# Mutations in an antibody Fv directed at a YopX domain protein

The target was a YopX protein domain-containing protein from Shouchella clausii. Its site consisted mostly of strands and adjoining loops, with charged side chains bordering a patch of leucines and aromatic residues.

Target sequence: MTKCKACEDSEYKFRAWYSSGTKELMLYEDYPGQVFKWLSEGQPLEIMQYTGLKDKRGVEIYKADLYREGDNLYKVVRMDEHAMYGLKVIKTNYVLIRGLTFPIWHYIGNAPLQTRGEIVGNIYENSALLNN

Starting Fv: VH: QVQLKQSGAELMKPGASVKISCKATGYSITNHNMEWVKQRPGHGLEWIGEINASKGATNYNEKFKGKATLTADTSSNTAYMQLSSLTSEDSAVYYCARLLIVYPGRRPYFGMDFWGQGTSVTVSS VL: DIQLTQSPASLSASVGETVTITCRASGNIYKYLAWYQQKQGKSPQLLVYNAAKLADGVPSRFSGSGSGTQYSLKINSLQPEDFGNYYCQHDSIDSYTFGGGTKLELK

The two are predicted to dock like this:
């Protein structure tokens, strides 16, 4: 079994979008810190942190994921001024929320927004979802 | 049904250039990187470089930069390698090979799953 | 850069024997390793990828194993068609490295 047990259970894990011109790959760590080893080797990476949270189907939520809840599509972003993750509205039928970013723990009714929807892709592998 | 057919053997003089073709059938070369490999007796296999035909992008082993130039023609489904300024060190069998990247979960697996028959290049001394 | 050292460089065996070929990496390669067979006068053919996964159409008498820096290809009950050269190959993010090869000969 080649799975990294420490990576599987850790809140401090990363993935990286590798883009060398001949290959484009979403790379998940085989062991803790591997992304930073690749970075130190000069690899062309865009690094994305695991948020520590999962969607309603148990899928791990990473920075730059695309998240759907109802008629709304969000991008998972880091809210630097607050040192936390948020859901930036990308598409919506509701004019009042257009362009807003909500903290990932934000409540809609009796449940946090991050528990109500699901990951549908990410900005690197599923950029077509950003159109229209 | 996947098949890679390479051009025939070449007998060349020092200082010349040669262009080797690799025609794919059974798949589109825009869907898989094409790898090129050199084999000389006593030197084993050496990776030369790769081409992404859909983007026209190349990546070379540093040893072969300036020696090899990789191109592709998507309309004929054919990849090419040109070797320049030939010397006796370039006498070898050259292979094209399809790169398979399998992504069943979060870990890519790599393999050159189909190979051309090889092209022998002989540079006279 | 990762270097691959294959051993033995050549090996003599009889039909029906079981043989093991090894590939040592200069650093941990996390099972990013493939094995290729090349019969005389022919191109290489993929046998194993991801250290232990058999490529389509490869007989089950072939098996790969290993982790870290040590990897092996095992061939149970050799057949006449198994004689030839064997190469391990490591894939890094930006390049591919082959071992020096192992020649398997009929005793």
């Amino acid at each position: 079994m080649t799975k990294c047990k420490a990576c599987e259970d850790s809140e401090y894990k990363f993935r990286a979008w590798y883009s060398s011109g001949t290959k484009e790959l979403m790379l998940y760590e085989d062991y803790p810190g591997q992304v930073f080893k690749w970075l130190s080797e000069g690899q062309p990476l865009e690094i994305m942190q695991y948020t520590g949270l999962k969607d309603k189907r148990g899928v791990e939520i990473y920075k730059a994921d695309l998240y759907r809840e109802g008629d709304n599509l969000y991008k998972v972003v880091r809210m630097d001024e607050h040192a936390m993750y948020g859901l930036k509205v990308i598409k919506t039928n509701y004019v009042l929320i257009r362009g807003l970013t909500f903290p990932i723990w934000h409540y809609i009714g009796n449940a946090p927004l991050q528990t109500r929807g699901e990951i549908v892709g990410n900005i690197y592998e599923n950029s077509a979802l950003l159109n229209n | 049904q996947v098949q890679l057919k390479q051009s025939g053997a070449e007998l060349m003089k020092p200082g010349a250039s040669v262009k080797i073709s690799c025609k794919a059938t059974g798949y589109s070369i825009t869907n898989h990187n094409m790898e090129w490999v050199k084999q000389r007796p006593g030197h084993g296999l050496e990776w030369i470089g790769e081409i992404n035909a859909s983007k026209g992008a190349t990546n070379y082993n540093e040893k072969f930069k300036g020696k090899a130039t990789l191109t592709a023609d998507t309309s004929s489904n054919t990849a090419y390698m040109q070797l320049s300024s030939l010397t006796s060190e370039d006498s070898a069998v050259y292979y094209c090979a399809r790169l398979l990247i399998v992504y069943p979960g979060r870990r890519p697996y790599f393999g050159m799953d189909f190979w051309g028959q090889g092209t022998s290049v002989t540079v006279s001394s | 850069d990762i270097q691959l050292t294959q051993s033995p460089a050549s090996l003599s065996a009889s039909v029906g024997e079981t043989v093991t070929i090894t590939c040592r990496a200069s650093g941990n390669i996390y099972k990013y390793l493939a094995w290729y067979q090349q019969k005389q006068g022919k191109s290489p053919q993929l046998l194993v990828y991801n250290a232990a996964k058999l490529a389509d159409g490869v007989p089950s008498r072939f098996s790969g194993s290993g982790s870290g820096t040590q990897y092996s290809l095992k061939i149970n009950s050799l057949q006449p068609e198994d004689f030839g050269n064997y190469y391990c190959q490591h894939d890094s993010i930006d390049s591919y490295t082959f071992g020096g090869g192992t020649k398997l000969e009929l005793k």

All structures and binding outcomes were predicted by computation, and none was measured. Numbering is sequential along each chain rather than by an antibody scheme, and binder residues are labelled heavy or light. Each mutant was compared with the baseline, the best design up to that point.

## Light Y to H at position 32

With light H32 introduced, predicted affinity rose. The histidine kept the tyrosine's hydrogen bond to target D30, and heavy R106 gained one to target Y28. The smaller ring may have let the loops settle more favorably while still serving the carboxylate. This mutant became the baseline.

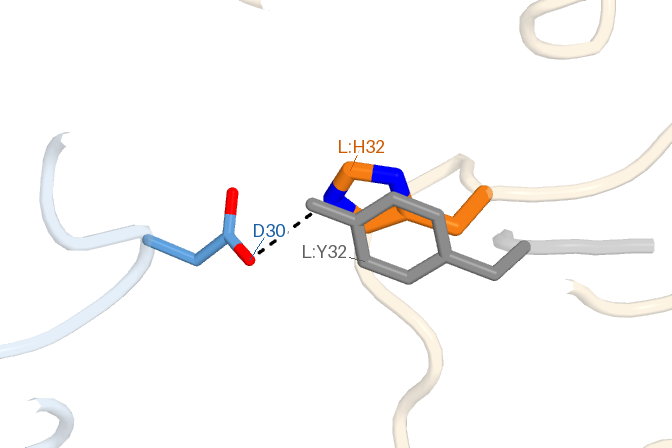
Light Y to H at position 32 beside target D30, with the old side chain gray, the new one orange and the target blue. These views use one predicted model apiece and draw its polar contacts as dashes; only those that persist from model to model count as bonds in the text.

## Light Y to H at position 30 and Y to F at position 96

The predicted affinity of this double mutant came out about even with the baseline, which was kept. Light H30 lay against target D30 and Y31, as the tyrosine had. Light F96, lacking a hydroxyl, lost the hydrogen bond to target K23, while heavy P108 gained contact with target L25. That bond was perhaps dispensable, or its loss was offset.

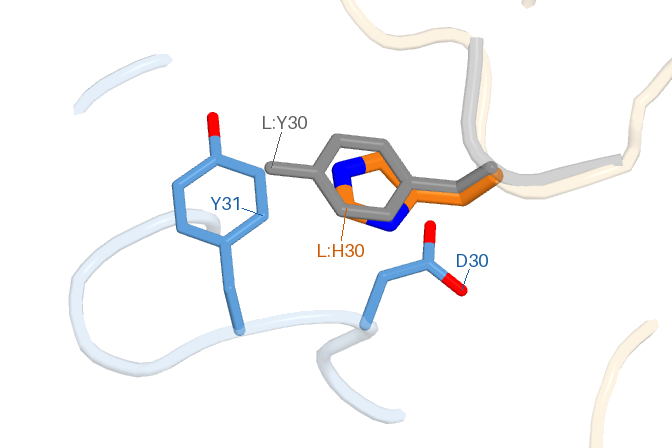
Light Y to H at position 30, with target D30 and Y31.

## Heavy K to L at position 55 and light D to L at position 94

Predicted affinity went down with the two leucines. Heavy position 55 traded a salt bridge with target E24 for packing against target G21. Light D94 had grazed target Y18, K23 and Q43, whereas the leucine rested against Q43. The lost charge pair was a plausible cause, though the mutations were not separated.

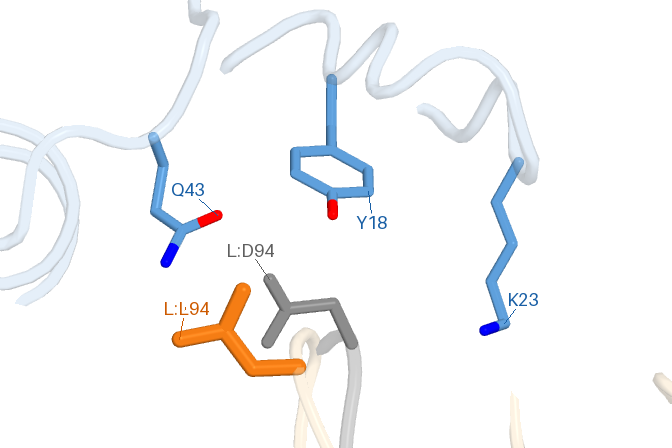
Light D to L at position 94, with target Y18, K23 and Q43.

## Heavy P to I at position 108 and light I to Q at position 93

Together these mutations seemed to diminish predicted affinity sharply, and the complex could not be modelled reliably. Heavy P108 had only brushed target M26 and L27, but light I93 had nestled against target Y18, L27 and W38. A polar amide may have suited that hydrophobic patch poorly, and removing proline may have loosened CDR-H3.

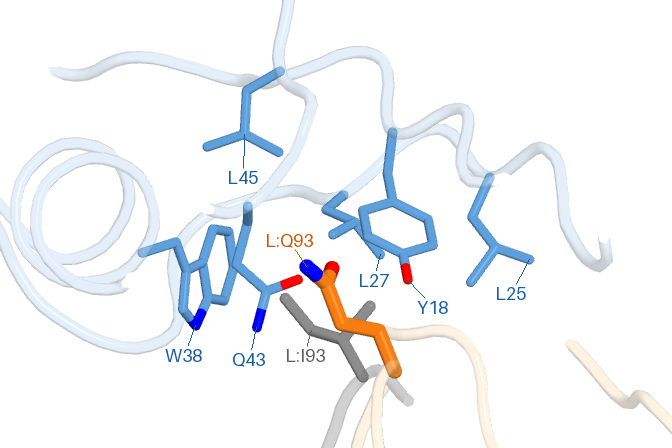
Light I to Q at position 93, overlaid on the earlier pose, with target Y18, L27 and W38.

## Heavy K to R at position 55

According to the prediction, the heavy R55 mutant bound about as well as the baseline. Arginine preserved the salt bridge with target E24 and added packing against it, suggesting that the charge mattered more than the extra surface. Lysine was retained.

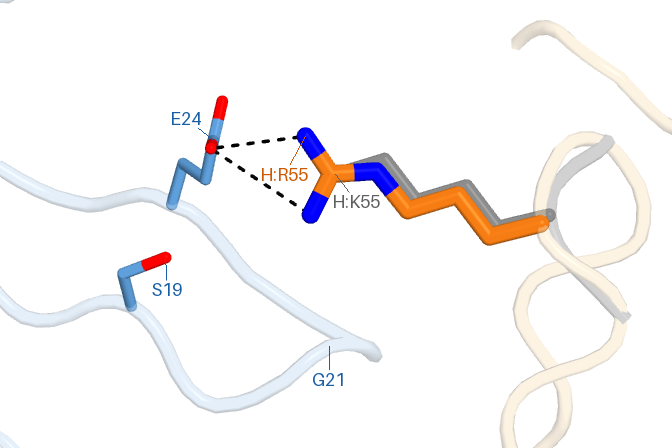
Heavy K to R at position 55, with target S19, G21 and E24.

## Heavy A to I at position 57 and I to W at position 101

With both larger residues introduced, computed affinity fell steeply. Heavy A57 had sat against target G21 and T22, and heavy I101 against target L25. No trustworthy pose emerged for the mutant, so crowding at either position remained an inference.

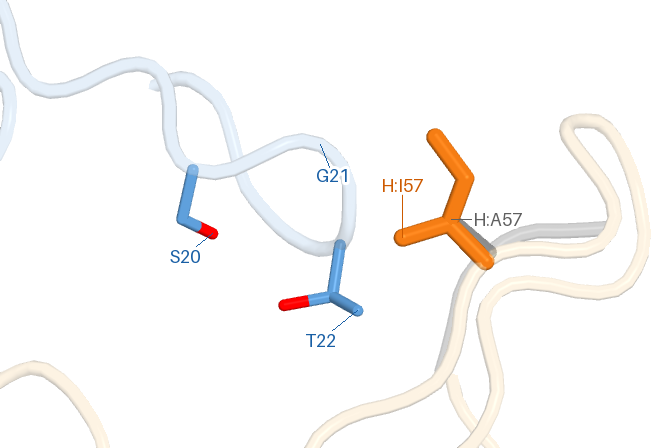
Heavy A to I at position 57, with target S20, G21 and T22.

## Light Y to K at position 30

The modelled affinity of the light K30 mutant came out behind the baseline. Tyrosine had covered target D30 and Y31, but lysine kept only Y31 and formed no salt bridge with the aspartate. Light D94 gained a salt bridge with target K23, while light H32 lost its bond to target D30 and light I93 its contact with target W38. A flat ring apparently supported this region better than a flexible cation.

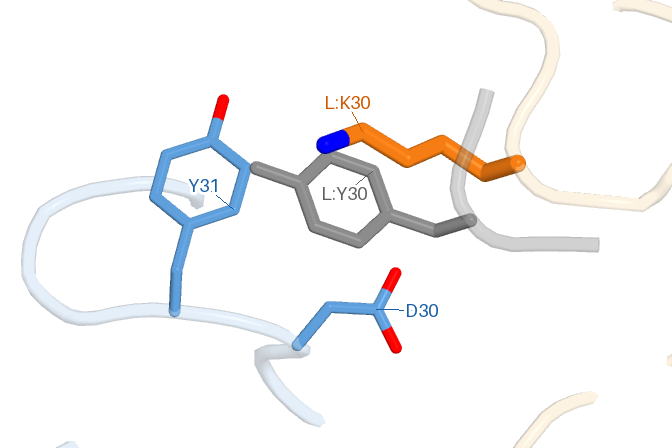
Light Y to K at position 30, with target D30 and Y31.

## Heavy R to Y at position 106

Predicted affinity for the heavy Y106 mutant stayed about the same, and the baseline stood. Tyrosine gave up arginine's hydrogen bond to target Y28 but still packed there and also reached target K3. It removed a positive charge near target R15 as well, so gains and losses may have cancelled.

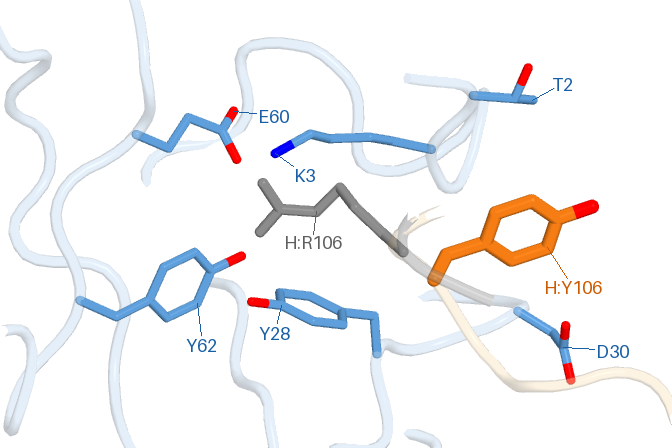
Heavy R to Y at position 106, with target K3, Y28 and E60.

## Heavy E to Y at position 50 and F to A at position 110

This pair appeared to diminish computed affinity greatly, leaving no dependable model of the complex. Heavy E50 had hydrogen-bonded to target T22 and formed a salt bridge with target K23, while heavy F110 had covered target K23 and L25. The lysine probably lost both its countercharge and its nonpolar cover.

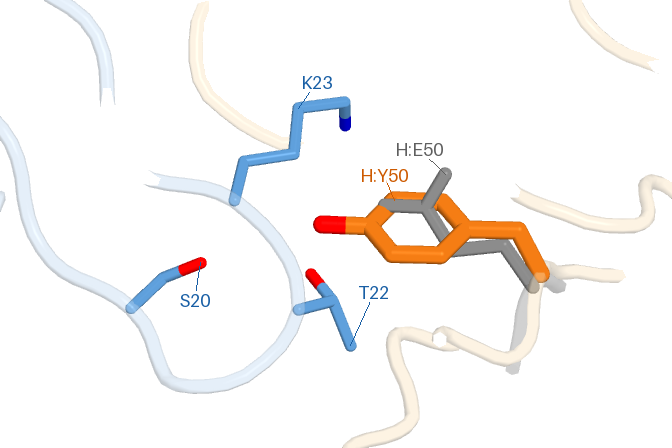
Heavy E to Y at position 50, overlaid on the earlier pose, with target S20, T22 and K23.

## Heavy R to P at position 107 and light I to V at position 93

This mutant was predicted to bind worse than the baseline. Proline removed the salt bridge to target D30, and the shorter valine kept target Y18 and L27 but lost W38. Heavy P108 gained packing against target L25 as heavy I101 lost it, and heavy E50 lost its hydrogen bond to target T22. Either mutation could have been responsible.

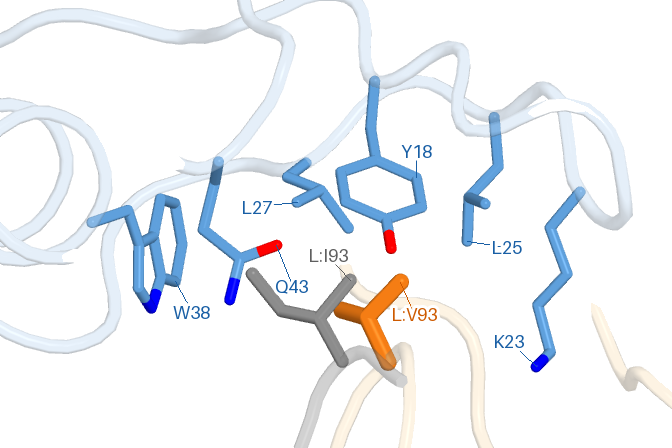
Light I to V at position 93, with target Y18, L27 and W38.

## Heavy N to F at position 33 and N to L at position 59

With both asparagines replaced, predicted affinity fell, and the binding geometry was uncertain. Heavy N33 had hydrogen-bonded to the backbone of target T22, a residue that heavy N59 scarcely reached. Phenylalanine's side chain could not supply that bond, which may have contributed.

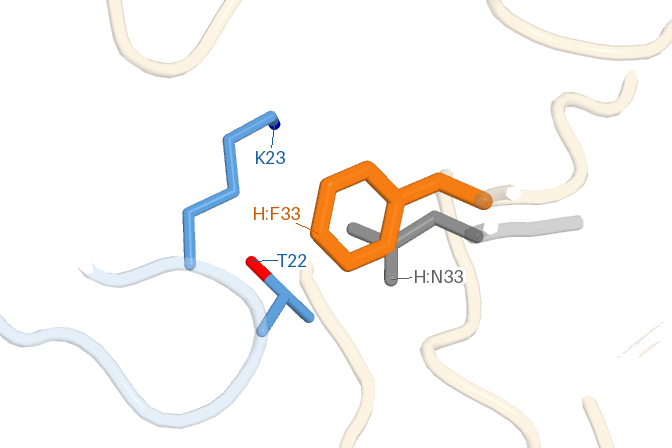
Heavy N to F at position 33, with target T22 and K23.

## Heavy P to D at position 104 and light D to T at position 94

The computed affinity of this mutant came out ahead of the baseline, and both mutations were carried forward. Neither residue at heavy position 104 made lasting contact with the target. Light T94 skimmed target Y18 and Q43 as the aspartate had, but no longer K23. These contacts did not explain the gain.

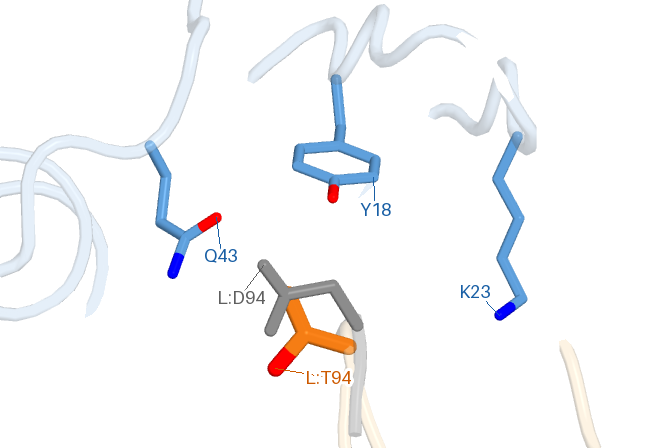
Light D to T at position 94, with target Y18, K23 and Q43.

## Heavy N to H at position 52 and R to V at position 106

Predicted affinity went down for this pair. Heavy H52 stayed against target T22 but lost the hydrogen bond to its backbone. In the new baseline, heavy R106 had hydrogen-bonded to target Y28 and the E60 backbone and paired with target D65; valine kept only packing against Y28. The polar losses likely outweighed any relief of repulsion from target R15.

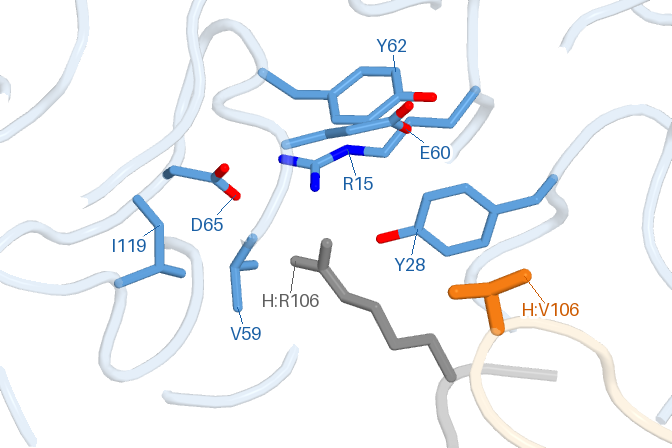
Heavy R to V at position 106, with target R15, Y28, E60 and D65.

## Heavy F to E at position 110 and light I to V at position 93

These mutations seemed to diminish modelled affinity. Heavy E110 exchanged packing against target K23 and L25 for a salt bridge with K23, but heavy E50 lost its own, so no net charge pair was added. Light V93 kept all three hydrophobic partners this time, yet lost its backbone hydrogen bond to target K23. Light H32 also lost its bond to target D30. Neither mutation's share was isolated.

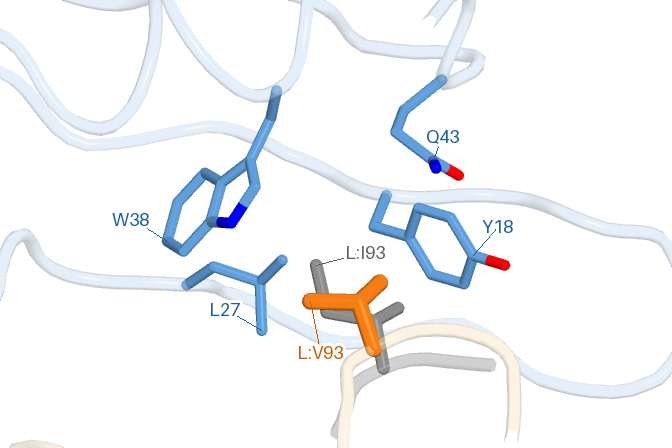
Light I to V at position 93, with target Y18, L27, W38 and Q43.

## Heavy G to A at position 111 and light D to H at position 91

According to the prediction, this mutant bound better than the baseline, which it replaced. Neither position held a stable target contact before or after, although light I93 gained packing against target Q43. An indirect effect on loop shape was possible, but the contacts left the cause open.

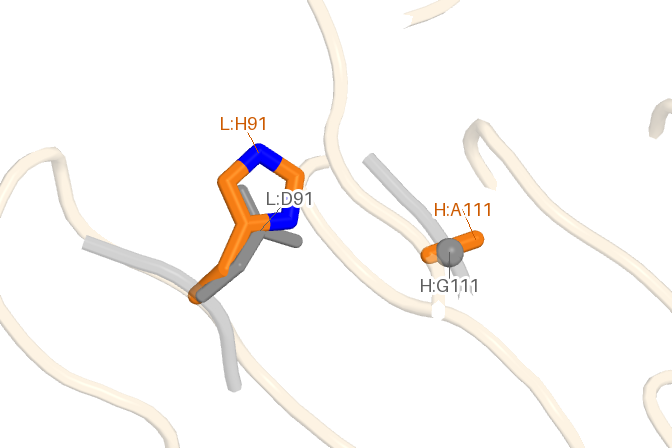
Heavy G to A at position 111 and light D to H at position 91, with no target residue near enough to draw.

## What the predictions favored

The best design combined light H32, H91 and T94 with heavy D104 and A111. It was predicted to bind far better than the starting Fv, with moderate confidence in the modelled interface.

Final Fv: VH: QVQLKQSGAELMKPGASVKISCKATGYSITNHNMEWVKQRPGHGLEWIGEINASKGATNYNEKFKGKATLTADTSSNTAYMQLSSLTSEDSAVYYCARLLIVYDGRRPYFAMDFWGQGTSVTVSS VL: DIQLTQSPASLSASVGETVTITCRASGNIYKHLAWYQQKQGKSPQLLVYNAAKLADGVPSRFSGSGSGTQYSLKINSLQPEDFGNYYCQHHSITSYTFGGGTKLELK

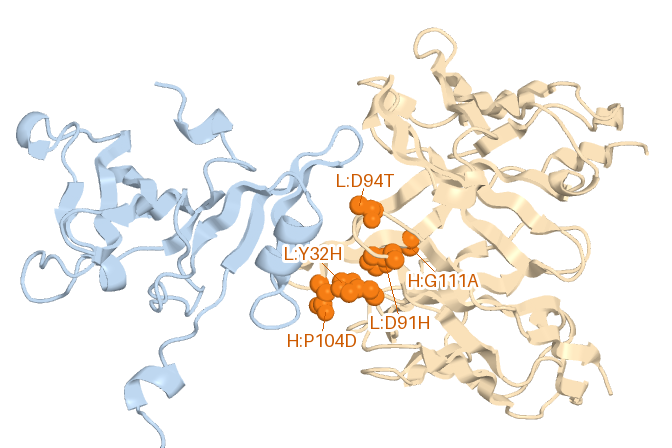
The final complex, with the target pale blue, the binder pale orange and the mutated side chains as orange spheres.

The predictions favored keeping a polar network around target T22 and K23, supplied by heavy N33, E50 and N52, with aromatic heavy F110 covering target K23 and L25. They also favored isoleucine at light position 93 against target Y18, L27 and W38. Target E24 was suited by lysine or arginine at heavy position 55, and target D30 by heavy R107, light H32 and a ring at light position 30. Heavy position 106 accepted arginine or tyrosine against target Y28.

Predicted gains came from a smaller hydrogen-bonding ring and from positions with little direct contact. The changes to avoid, inferred mostly from paired mutations, were added bulk near target G21, T22 and L25, polar replacements for hydrophobic contacts, and removal of established salt bridges or hydrogen bonds to the target backbone.